An aspartate on a helix, flanked by both charged and hydrophobic neighbours, marked the site on polyhydroxyalkanoic acid synthase from Pseudomonadota against which an antibody Fv was designed. All structures and outcomes here were predicted by a structural model, so they are plausible but untested.

Target sequence: MSNFVIHREHGISKAQAFEITEDWIVSAEKDYKMHCDVVRSDEQIRVNFSRAGVTGTLTVDDKVFDMQAKLGFLFKSFLPLIEKTVNQNLDNALQAVKDR

Starting Fv: VH: DVQLQESGPSLVKPSQTLSLTCSVTGDPDSGFSVSWIRKFPGNRLEYMGYVRSRIFINYNPSLKSRISITRDTSKNQYYLDLNSVTTEDTATYYCANGQKDYWGQGTLVTVSA VL: DIVLTQSPATLSVTPGNSVSLSCRASQSLAFFLHWYQQKSHESPRLLIKYADELMSGIPSRFSGSGSGTDFTLSINSVETEDFGMYFCQQSLLFLQTFGGGTKLEIK

Modelled complex:
């Protein structure tokens, strides 16, 4: 029942993708008041995240960032804006890593 | 506890770039972020944007073509550049942490010929 | 854009009386609304986060309430140090916006 999906092949190293993911977890908890349950392995990071009006999962491995979320009534009219913003932030993150 | 302090010129000419520095002391944690906010004459506040890391930077869309917010973690300094200023950019400029429970003292910047 | 409308623009009160300041959002914020105080020649000071969470060091005479579109900052028994500007601010979206402020002044 996801109404918000981001699936992005990233083209960077697994270590770089994990660095982006760890930075996102910090932002989600500190800036957006999300609760994150994180499972880390050598092959992937899986994040179950939630707050009022948002539940979802971010899965990151050596090839993709995959986010699937259910955005409740509060956020439904903002789905296009949220999608654009998340994609822009991911674009910025990928570019910052490549510019190293 | 952390302290923030703005520094930079108090007078900038139209069409120039306004450049300000936010210096952070007092041992900020690893998730520390800085927001820039300005107060216009007449007490209107405007959120300009923030930076938490090289990766997470967000700008007010009304400023997106003119604004750059960056950081130097080795110096605990955060920078605001606002290009092509006009007299309408005259304001008191504040830096604050992301949760906005710490603010700098503010610095008045006047844009005048 | 999320517009925050604060009312009244100016509120005159005799110290010792209680007041309520209103912030109305153009759309629902759930609880993503924060309150700041700014006295003359000072920086803003965060009073209340997430509608009703009183910040450490803020006197208990301050309280916040509301959710969705209607939010209230209440000050029980206003003291002389409470006069100044009060702003609400939303953080529901990445673009944060502030209300126009309420000036609390001595009657």
């Amino acid at each position: 029942m996801s109404n918000f999906v981001i699936h992005r092949e990233h083209g960077i190293s697994k270590a770089q993708a994990f660095e982006i993911t760890e930075d996102w977890i910090v932002s989600a908890e500190k800036d957006y008041k999300m609760h994150c349950d994180v499972v880390r392995s050598d092959e992937q990071i899986r994040v179950n995240f939630s707050r009022a009006g948002v539940t979802g999962t971010l899965t990151v491995d050596d090839k993709v960032f995959d986010m699937q979320a259910k955005l409740g009534f509060l956020f439904k009219s903002f789905l296009p804006l949220i999608e654009k913003t998340v994609n822009q932030n991911l674009d910025n993150a990928l570019q910052a890593v490549k510019d190293r | 506890d952390v302290q923030l302090q703005e520094s930079g010129p108090s007078l900038v000419k139209p069409s120039q770039t306004l450049s300000l520095t936010c210096s952070v002391t007092g041992d900020p944690d690893s998730g520390f972020s800085v927001s820039w906010i300005r107060k216009f004459p007449g007490n209107r506040l405007e959120y300009m944007g923030y930076v938490r890391s090289r990766i997470f930077i967000n700008y007010n869309p009304s400023l997106k073509s003119r604004i750059s917010i960056t950081r130097d973690t080795s110096k605990n300094q955060y920078y605001l550049d606002l290009n092509s200023v006009t007299t309408e950019d005259t304001a008191t400029y504040y830096c604050a942490n992301g949760q906005k429970d710490y603010w700098g003292q503010g610095t008045l910047v006047t844009v005048s010929a | 854009d999320i517009v925050l409308t604060q009312s009244p623009a100016t509120l005159s009160v005799t110290p010792g009386n209680s007041v309520s300041l209103s912030c109305r959002a153009s759309q629902s914020l759930a609880f993503f609304l924060h309150w700041y105080q700014q006295k003359s020649h000072e920086s803003p000071r965060l009073l209340i986060k997430y509608a009703d969470e009183l910040m450490s060091g803020i006197p208990s005479r301050f309280s916040g309430s509301g959710s969705g579109t209607d939010f209230t900052l209440s000050i029980n028994s206003v003291e002389t140090e409470d006069f100044g500007m009060y702003f609400c601010q939303q953080s529901l979206l990445f673009l944060q916006t502030f209300g126009g402020g309420t000036k609390l002044e001595i009657k």

Numbering runs sequentially along each chain rather than by an antibody scheme. Binder residues are labelled heavy or light, and all others belong to the target. At the start, that aspartate, D23, formed a salt bridge with heavy R52, as did D31. Heavy D29 paired with K30, while the light chain covered K33, R51 and the aromatic pair F75 and F78.

Round 1 made heavy F32E and light A30V, and the model judged the result less likely to bind than the start. Heavy position 32, in CDR-H1, had no lasting target contact either way, and light position 30, in CDR-L1, only grazed L74. Heavy R52 lost its bridge to D23, but the substituted sites themselves explained little.

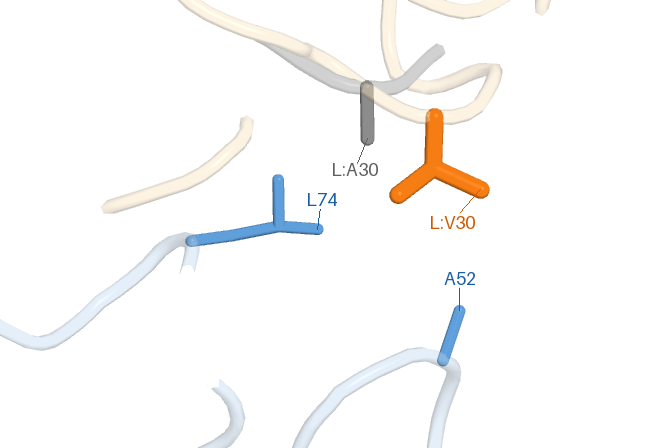
Light A30V near A52 and L74, with the old side chain in gray, the new one in orange and target residues in blue. Throughout, dashed lines are the polar contacts of just the one model drawn; a bond that most other predictions lack is treated as absent in the text.

Round 2 combined light S28M with light L95P, lowering the predicted chance of binding. The methionine lay against F78, where serine had only brushed L74. Light position 95 stayed off the target, but its neighbour light F94 left T85, perhaps because proline constrained the CDR-L3 backbone.

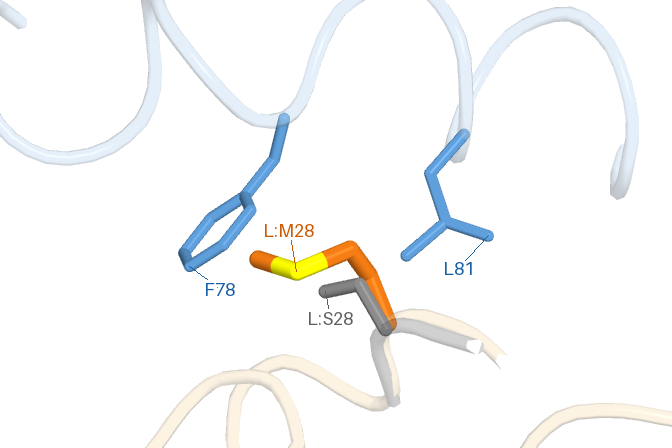
Light S28M beside F78 and L81, with the old binder overlaid on the new pose.

In round 3, heavy F32E and light L92V made binding less likely in the model. The valine kept leucine's contact with F75, and the glutamate found no partner. Hydrogen bonds to Y32 and S77 appeared elsewhere, while heavy R52 again lost its D23 bridge, so the contacts gave a mixed picture.

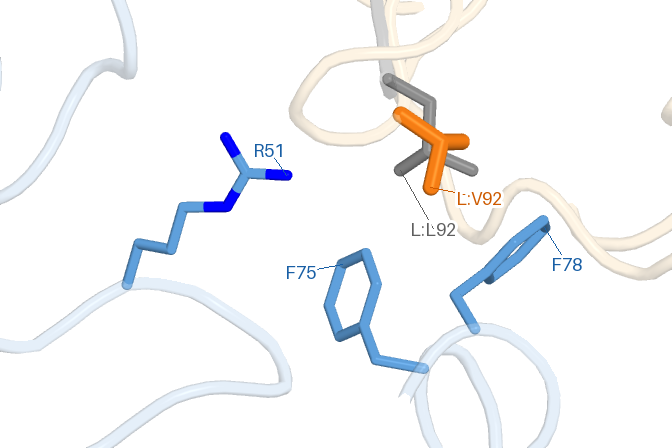
Light L92V among R51, F75 and F78.

Round 4 paired light F31D with light L92V, and the modelled likelihood of binding stayed about level. The aspartate exchanged packing against K33 and A52 for salt bridges with K33 and R51, suiting that basic patch. The valine sat against F78 rather than F75, and heavy R52 lost its D23 bridge. Gains and losses may have cancelled, and the start remained the working design.

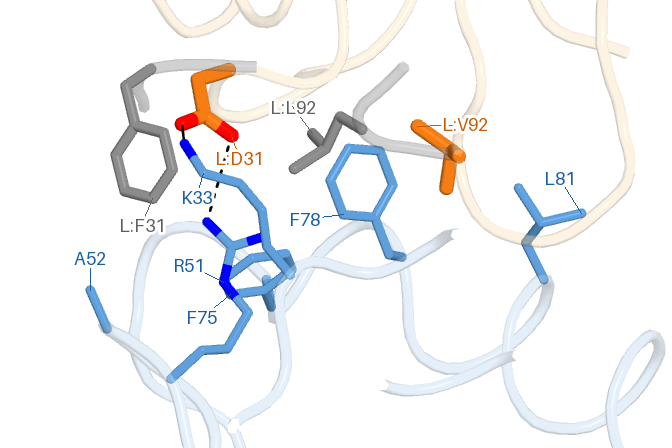
Light F31D and L92V with K33, R51, A52, F75 and F78.

With heavy I55L and light E53D, round 5 was predicted less likely to bind. In CDR-H2, leucine kept I20 but traded A93 for E19 and A96. In CDR-L2, the salt bridge to K33 disappeared, plausibly because aspartate is one methylene shorter than glutamate.

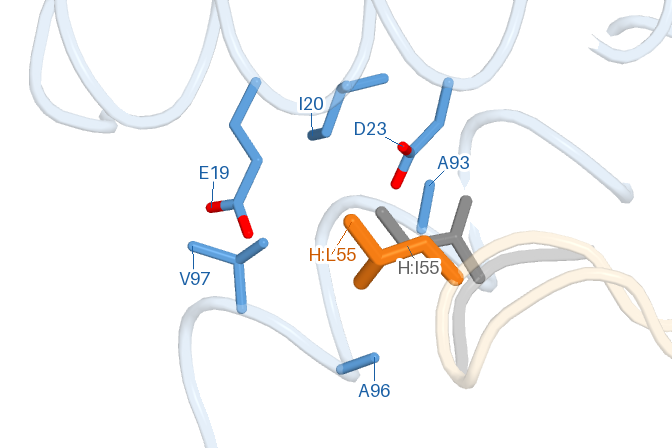
Heavy I55L among E19, I20, A93 and A96.

Round 6 introduced heavy S53L and heavy Q99Y, which the model also rated less likely to bind. Hydrogen bonds to D23 and the K30 backbone, respectively, gave way to simple packing, and heavy R52 lost its D23 bridge. Bulk seemed a poor replacement for polar bonds here.

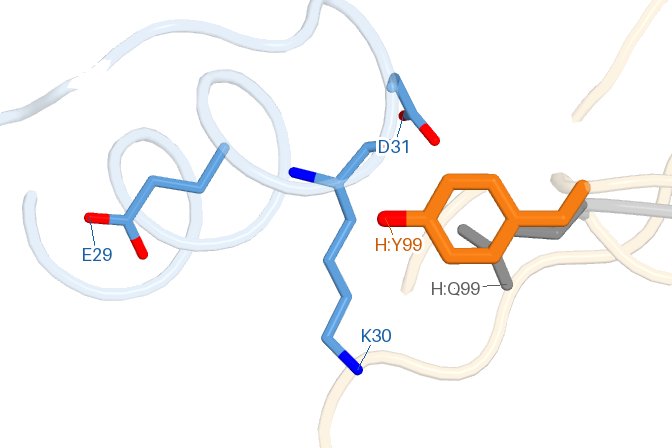
Heavy Q99Y next to E29, K30 and D31.

Round 7 made heavy R52S and light L92F, and binding became more likely by the model. Serine gave up both of arginine's salt bridges and scarcely reached S27, but other residues engaged the helix: the heavy G31 backbone bonded to K30, heavy S33 bonded to D31, and heavy Y50 rested against D31. Removing a long side chain may have let them approach. The phenylalanine kept F75 and added L74 and a backbone hydrogen bond to R51, so either substitution could have helped. Both entered the working design.

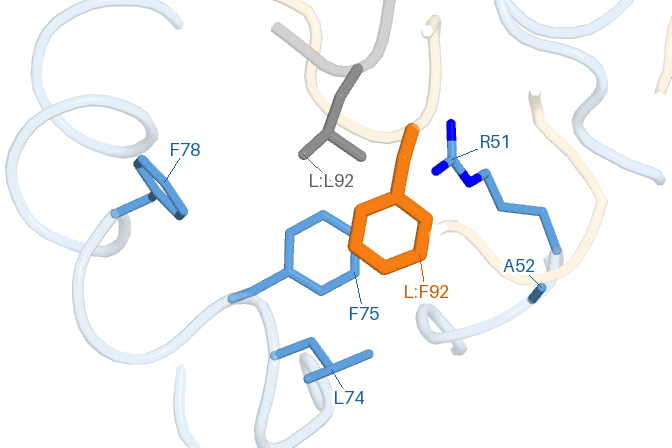
Light L92F with R51, L74 and F75.

Round 8 tried heavy F32E with light S28M and left binding far less likely, according to the model. The original residues had only skimmed K30 and L74. The variant could not be placed reliably on the target, so its contacts offered no explanation.

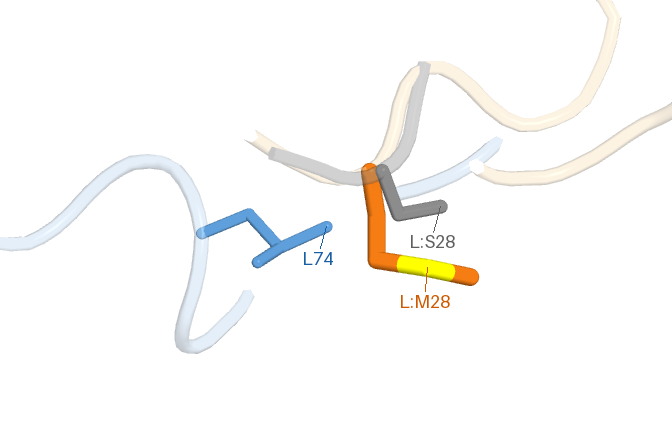
Light S28M near L74, with the variant overlaid on the earlier design's pose.

In round 9, light S28M and light L54R sharply reduced the predicted chance of binding. Methionine settled against L74, while light Q27 and light F92 lost their contacts with that residue, suggesting competition for space. The arginine, like the leucine before it, made no steady contact. Across the interface, heavy G31 lost its bond to K30.

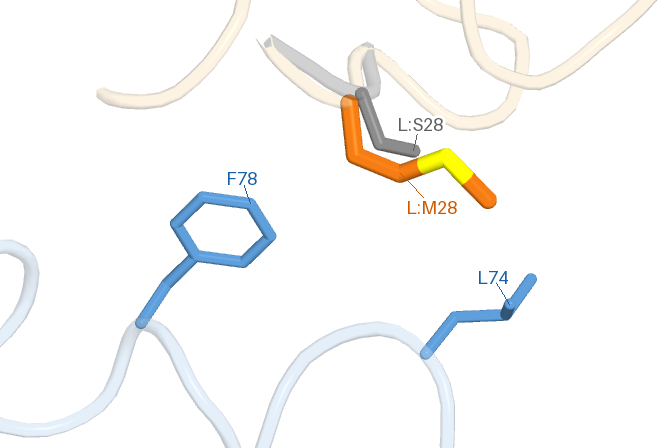
Light S28M beside L74 and F78, with the old binder overlaid on the new pose.

Round 10 brought heavy Y59F and light F92V, giving a design the model found more likely to bind. Heavy F59 met N92, whereas tyrosine had had no steady partner. Valine held F75 but gave up L74 and the R51 bond. CDR-H2 also rearranged its polar contacts, losing several while heavy S52 bonded to D23 and heavy Y50 to S27. Neither substitution could be credited alone, and both were carried forward.

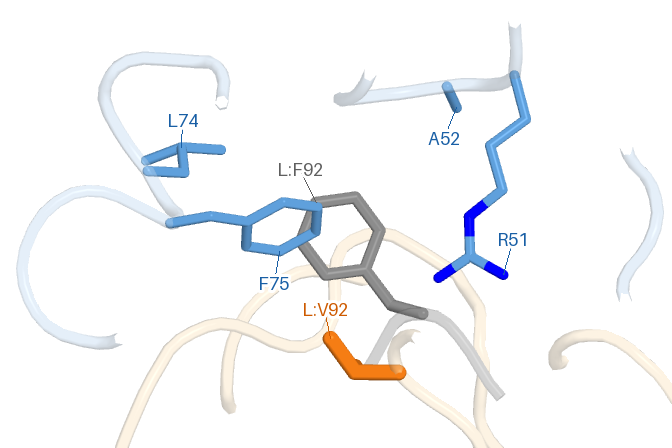
Light F92V among R51, A52, L74 and F75.

Heavy I55R and heavy K100G, in round 11, made predicted binding much less likely. The isoleucine had nestled among E19, I20, A93 and V97, a largely hydrophobic spot that would probably suit arginine poorly. The lysine had made no regular contact, though glycine might have loosened CDR-H3. No dependable pose emerged to check either idea.

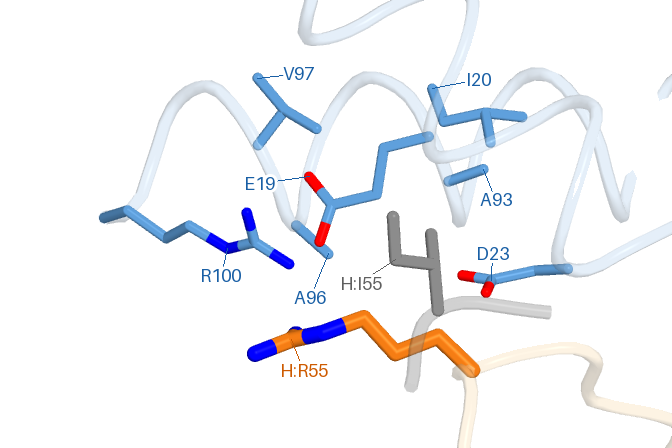
Heavy I55R with E19, I20, A93, V97 and R100.

Round 12 combined heavy S52R with light A30V, and the modelled chance of binding fell steeply. The restored arginine bridged to D31, but serine's bond to D23 vanished, along with the hydrogen bonds from heavy G31, heavy S33 and heavy Y50. The valine added L74 to alanine's F75 contact. One salt bridge apparently could not replace a network of short bonds.

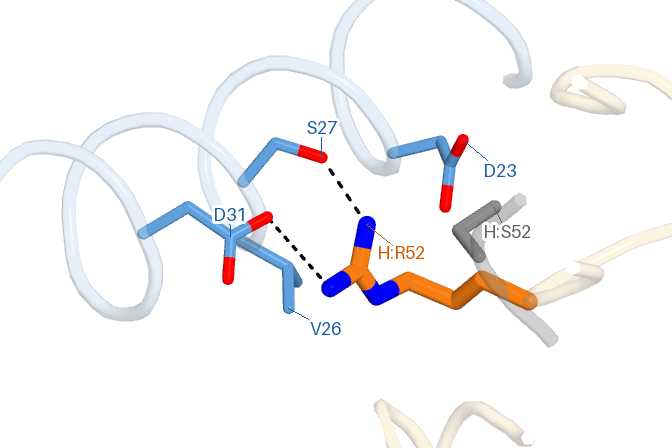
Heavy S52R facing D23, V26, S27 and D31.

Round 13, heavy F32E with heavy S52R, was likewise far less likely to bind in the model. Arginine again reached D31 but put its positive charge close to K30, which lost its bond from heavy G31. The glutamate did not keep even phenylalanine's faint touch on K30.

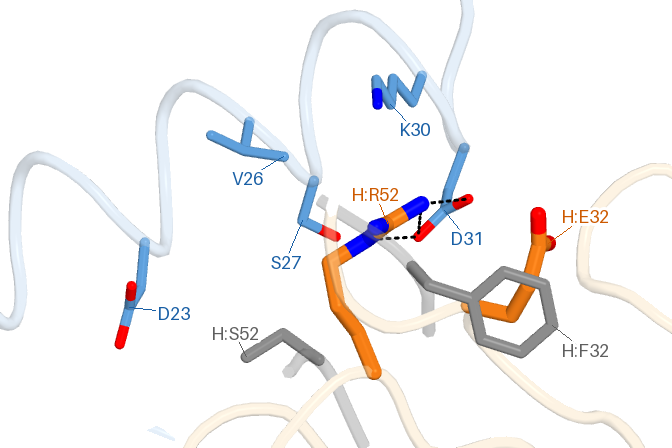
Heavy S52R and F32E with D23, S27, K30 and D31.

Round 14 joined heavy S52R to light F31E, and the model again put binding at much lower odds. Arginine crowded K30, and the same hydrogen bonds went as in round 12. The glutamate surrendered phenylalanine's packing against K33 and hardly met A52, forming neither salt bridge seen with aspartate in round 4.

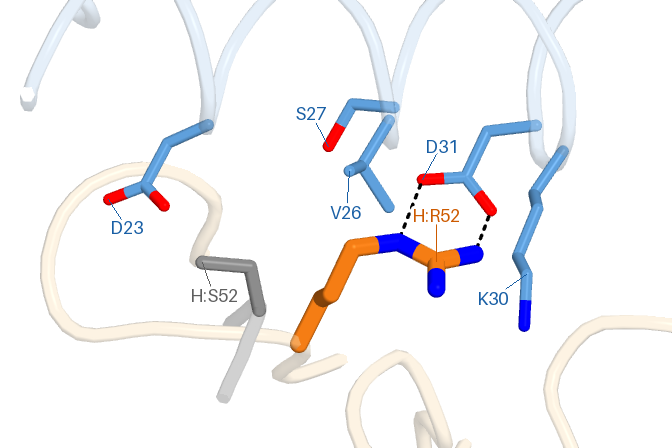
Heavy S52R alongside D23, S27, K30 and D31.

In round 15, heavy I57V and light A30K gave a variant predicted far less likely to bind. Isoleucine had lain against N92 and alanine against F75. A long, positive lysine might fit badly near F75 and R51, but the pose was too uncertain to tell.

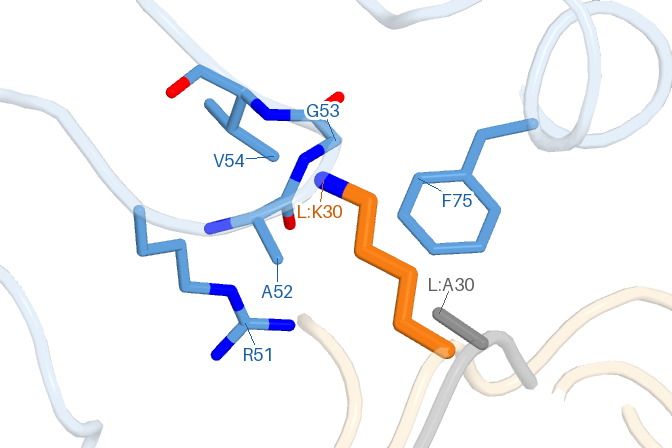
Light A30K near R51, A52 and F75, with the variant overlaid on the earlier design's pose.

Round 16 made heavy D101E and light A30V, raising the predicted likelihood of binding. Neither acid at heavy position 101, in CDR-H3, held the target, and valine only brushed A52 and F75, where alanine had packed against F75. Light V92 gained a backbone bond to R51, while heavy K64 drew near the like-charged K84. These contacts did not clearly explain the gain. Both substitutions joined the working design.

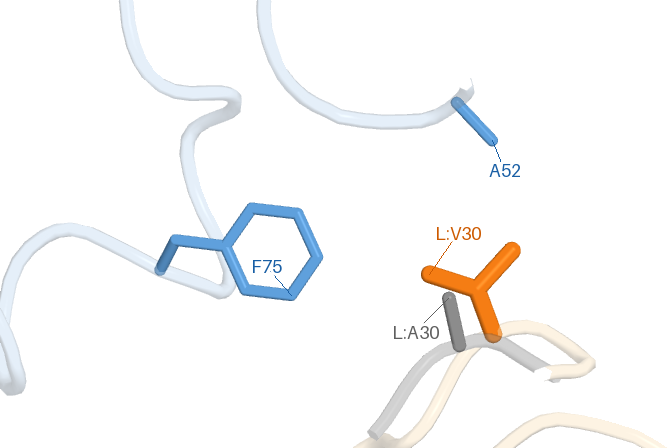
Light A30V beside A52 and F75.

With heavy S52R and light V92I in round 17, binding became far less likely by the model. The pose shifted, and isoleucine met L81 in place of valine's F75 and R51. Arginine once more swapped the D23 bond for a D31 bridge, as heavy S33 and heavy Y50 lost their bonds to D31 and S27.

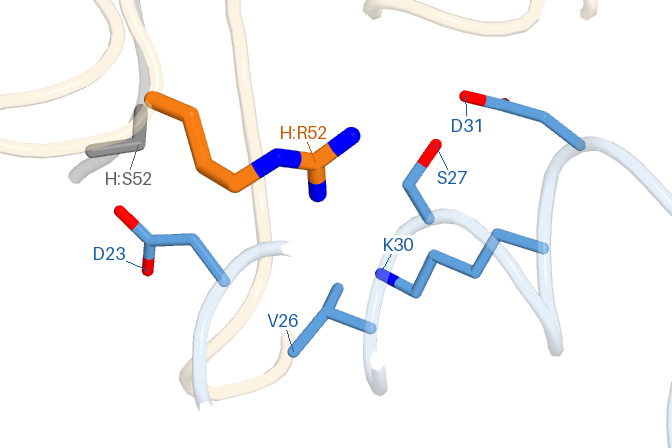
Heavy S52R with D23, V26, S27 and D31, with the old binder overlaid on the new pose.

Round 18 tested light Y50Q and light L93W, which lowered the computed chance of binding. Tryptophan extended leucine's I82 contact to M34, V54 and V86. However, glutamine hardly reached K33, where tyrosine had packed, and light F31 and light F32 also left that lysine. Losing this aromatic cover may have outweighed the added hydrophobic contact.

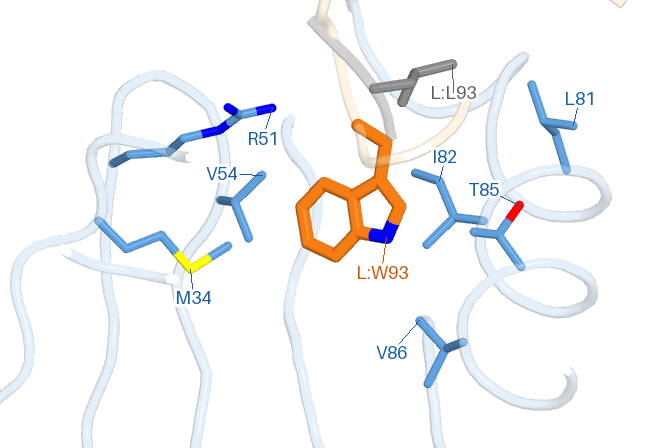
Light L93W among M34, V54, I82 and V86.

The best design overall came from round 16 and was, by the model, far more likely to bind than the start. It carried heavy R52S, Y59F and D101E, plus light A30V and L92V.

Final Fv: VH: DVQLQESGPSLVKPSQTLSLTCSVTGDPDSGFSVSWIRKFPGNRLEYMGYVSSRIFINFNPSLKSRISITRDTSKNQYYLDLNSVTTEDTATYYCANGQKEYWGQGTLVTVSA VL: DIVLTQSPATLSVTPGNSVSLSCRASQSLVFFLHWYQQKSHESPRLLIKYADELMSGIPSRFSGSGSGTDFTLSINSVETEDFGMYFCQQSVLFLQTFGGGTKLEIK

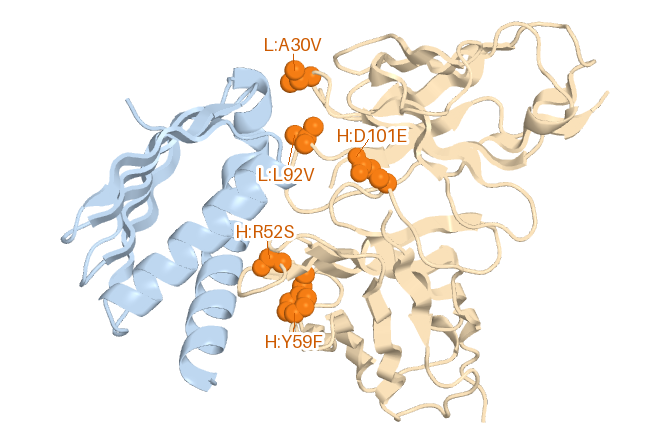
The whole final complex, with the target in pale blue, the binder in pale orange and side chains that differ from the start as orange spheres.

The predictions favored a close, hydrogen-bonded fit along the target helix from D23 to D31. Small, polar serines at heavy 52 and heavy 33 supplied it, together with heavy Y50 and the heavy G31 backbone, while acidic heavy D29 met K30. Hydrophobic packing flanked this network, with heavy I55 against I20, A93 and V97, and heavy F56 against W24 and Y32. The light chain contributed aromatic rings around K33 from light F31, light F32 and light Y50, and nonpolar side chains at light 92 to 94 against F75, I82, Y32 and T85.

The clearest thing the predictions disfavored was arginine at heavy 52: every variant that restored it fared far worse despite its salt bridge. Heavy F32E and light S28M also appeared only in losing variants, as did, on thinner evidence, positive charges at heavy 55 and light 30. Because substitutions always came in pairs, these preferences remained inferences; light A30V featured in two setbacks before it became part of the best design.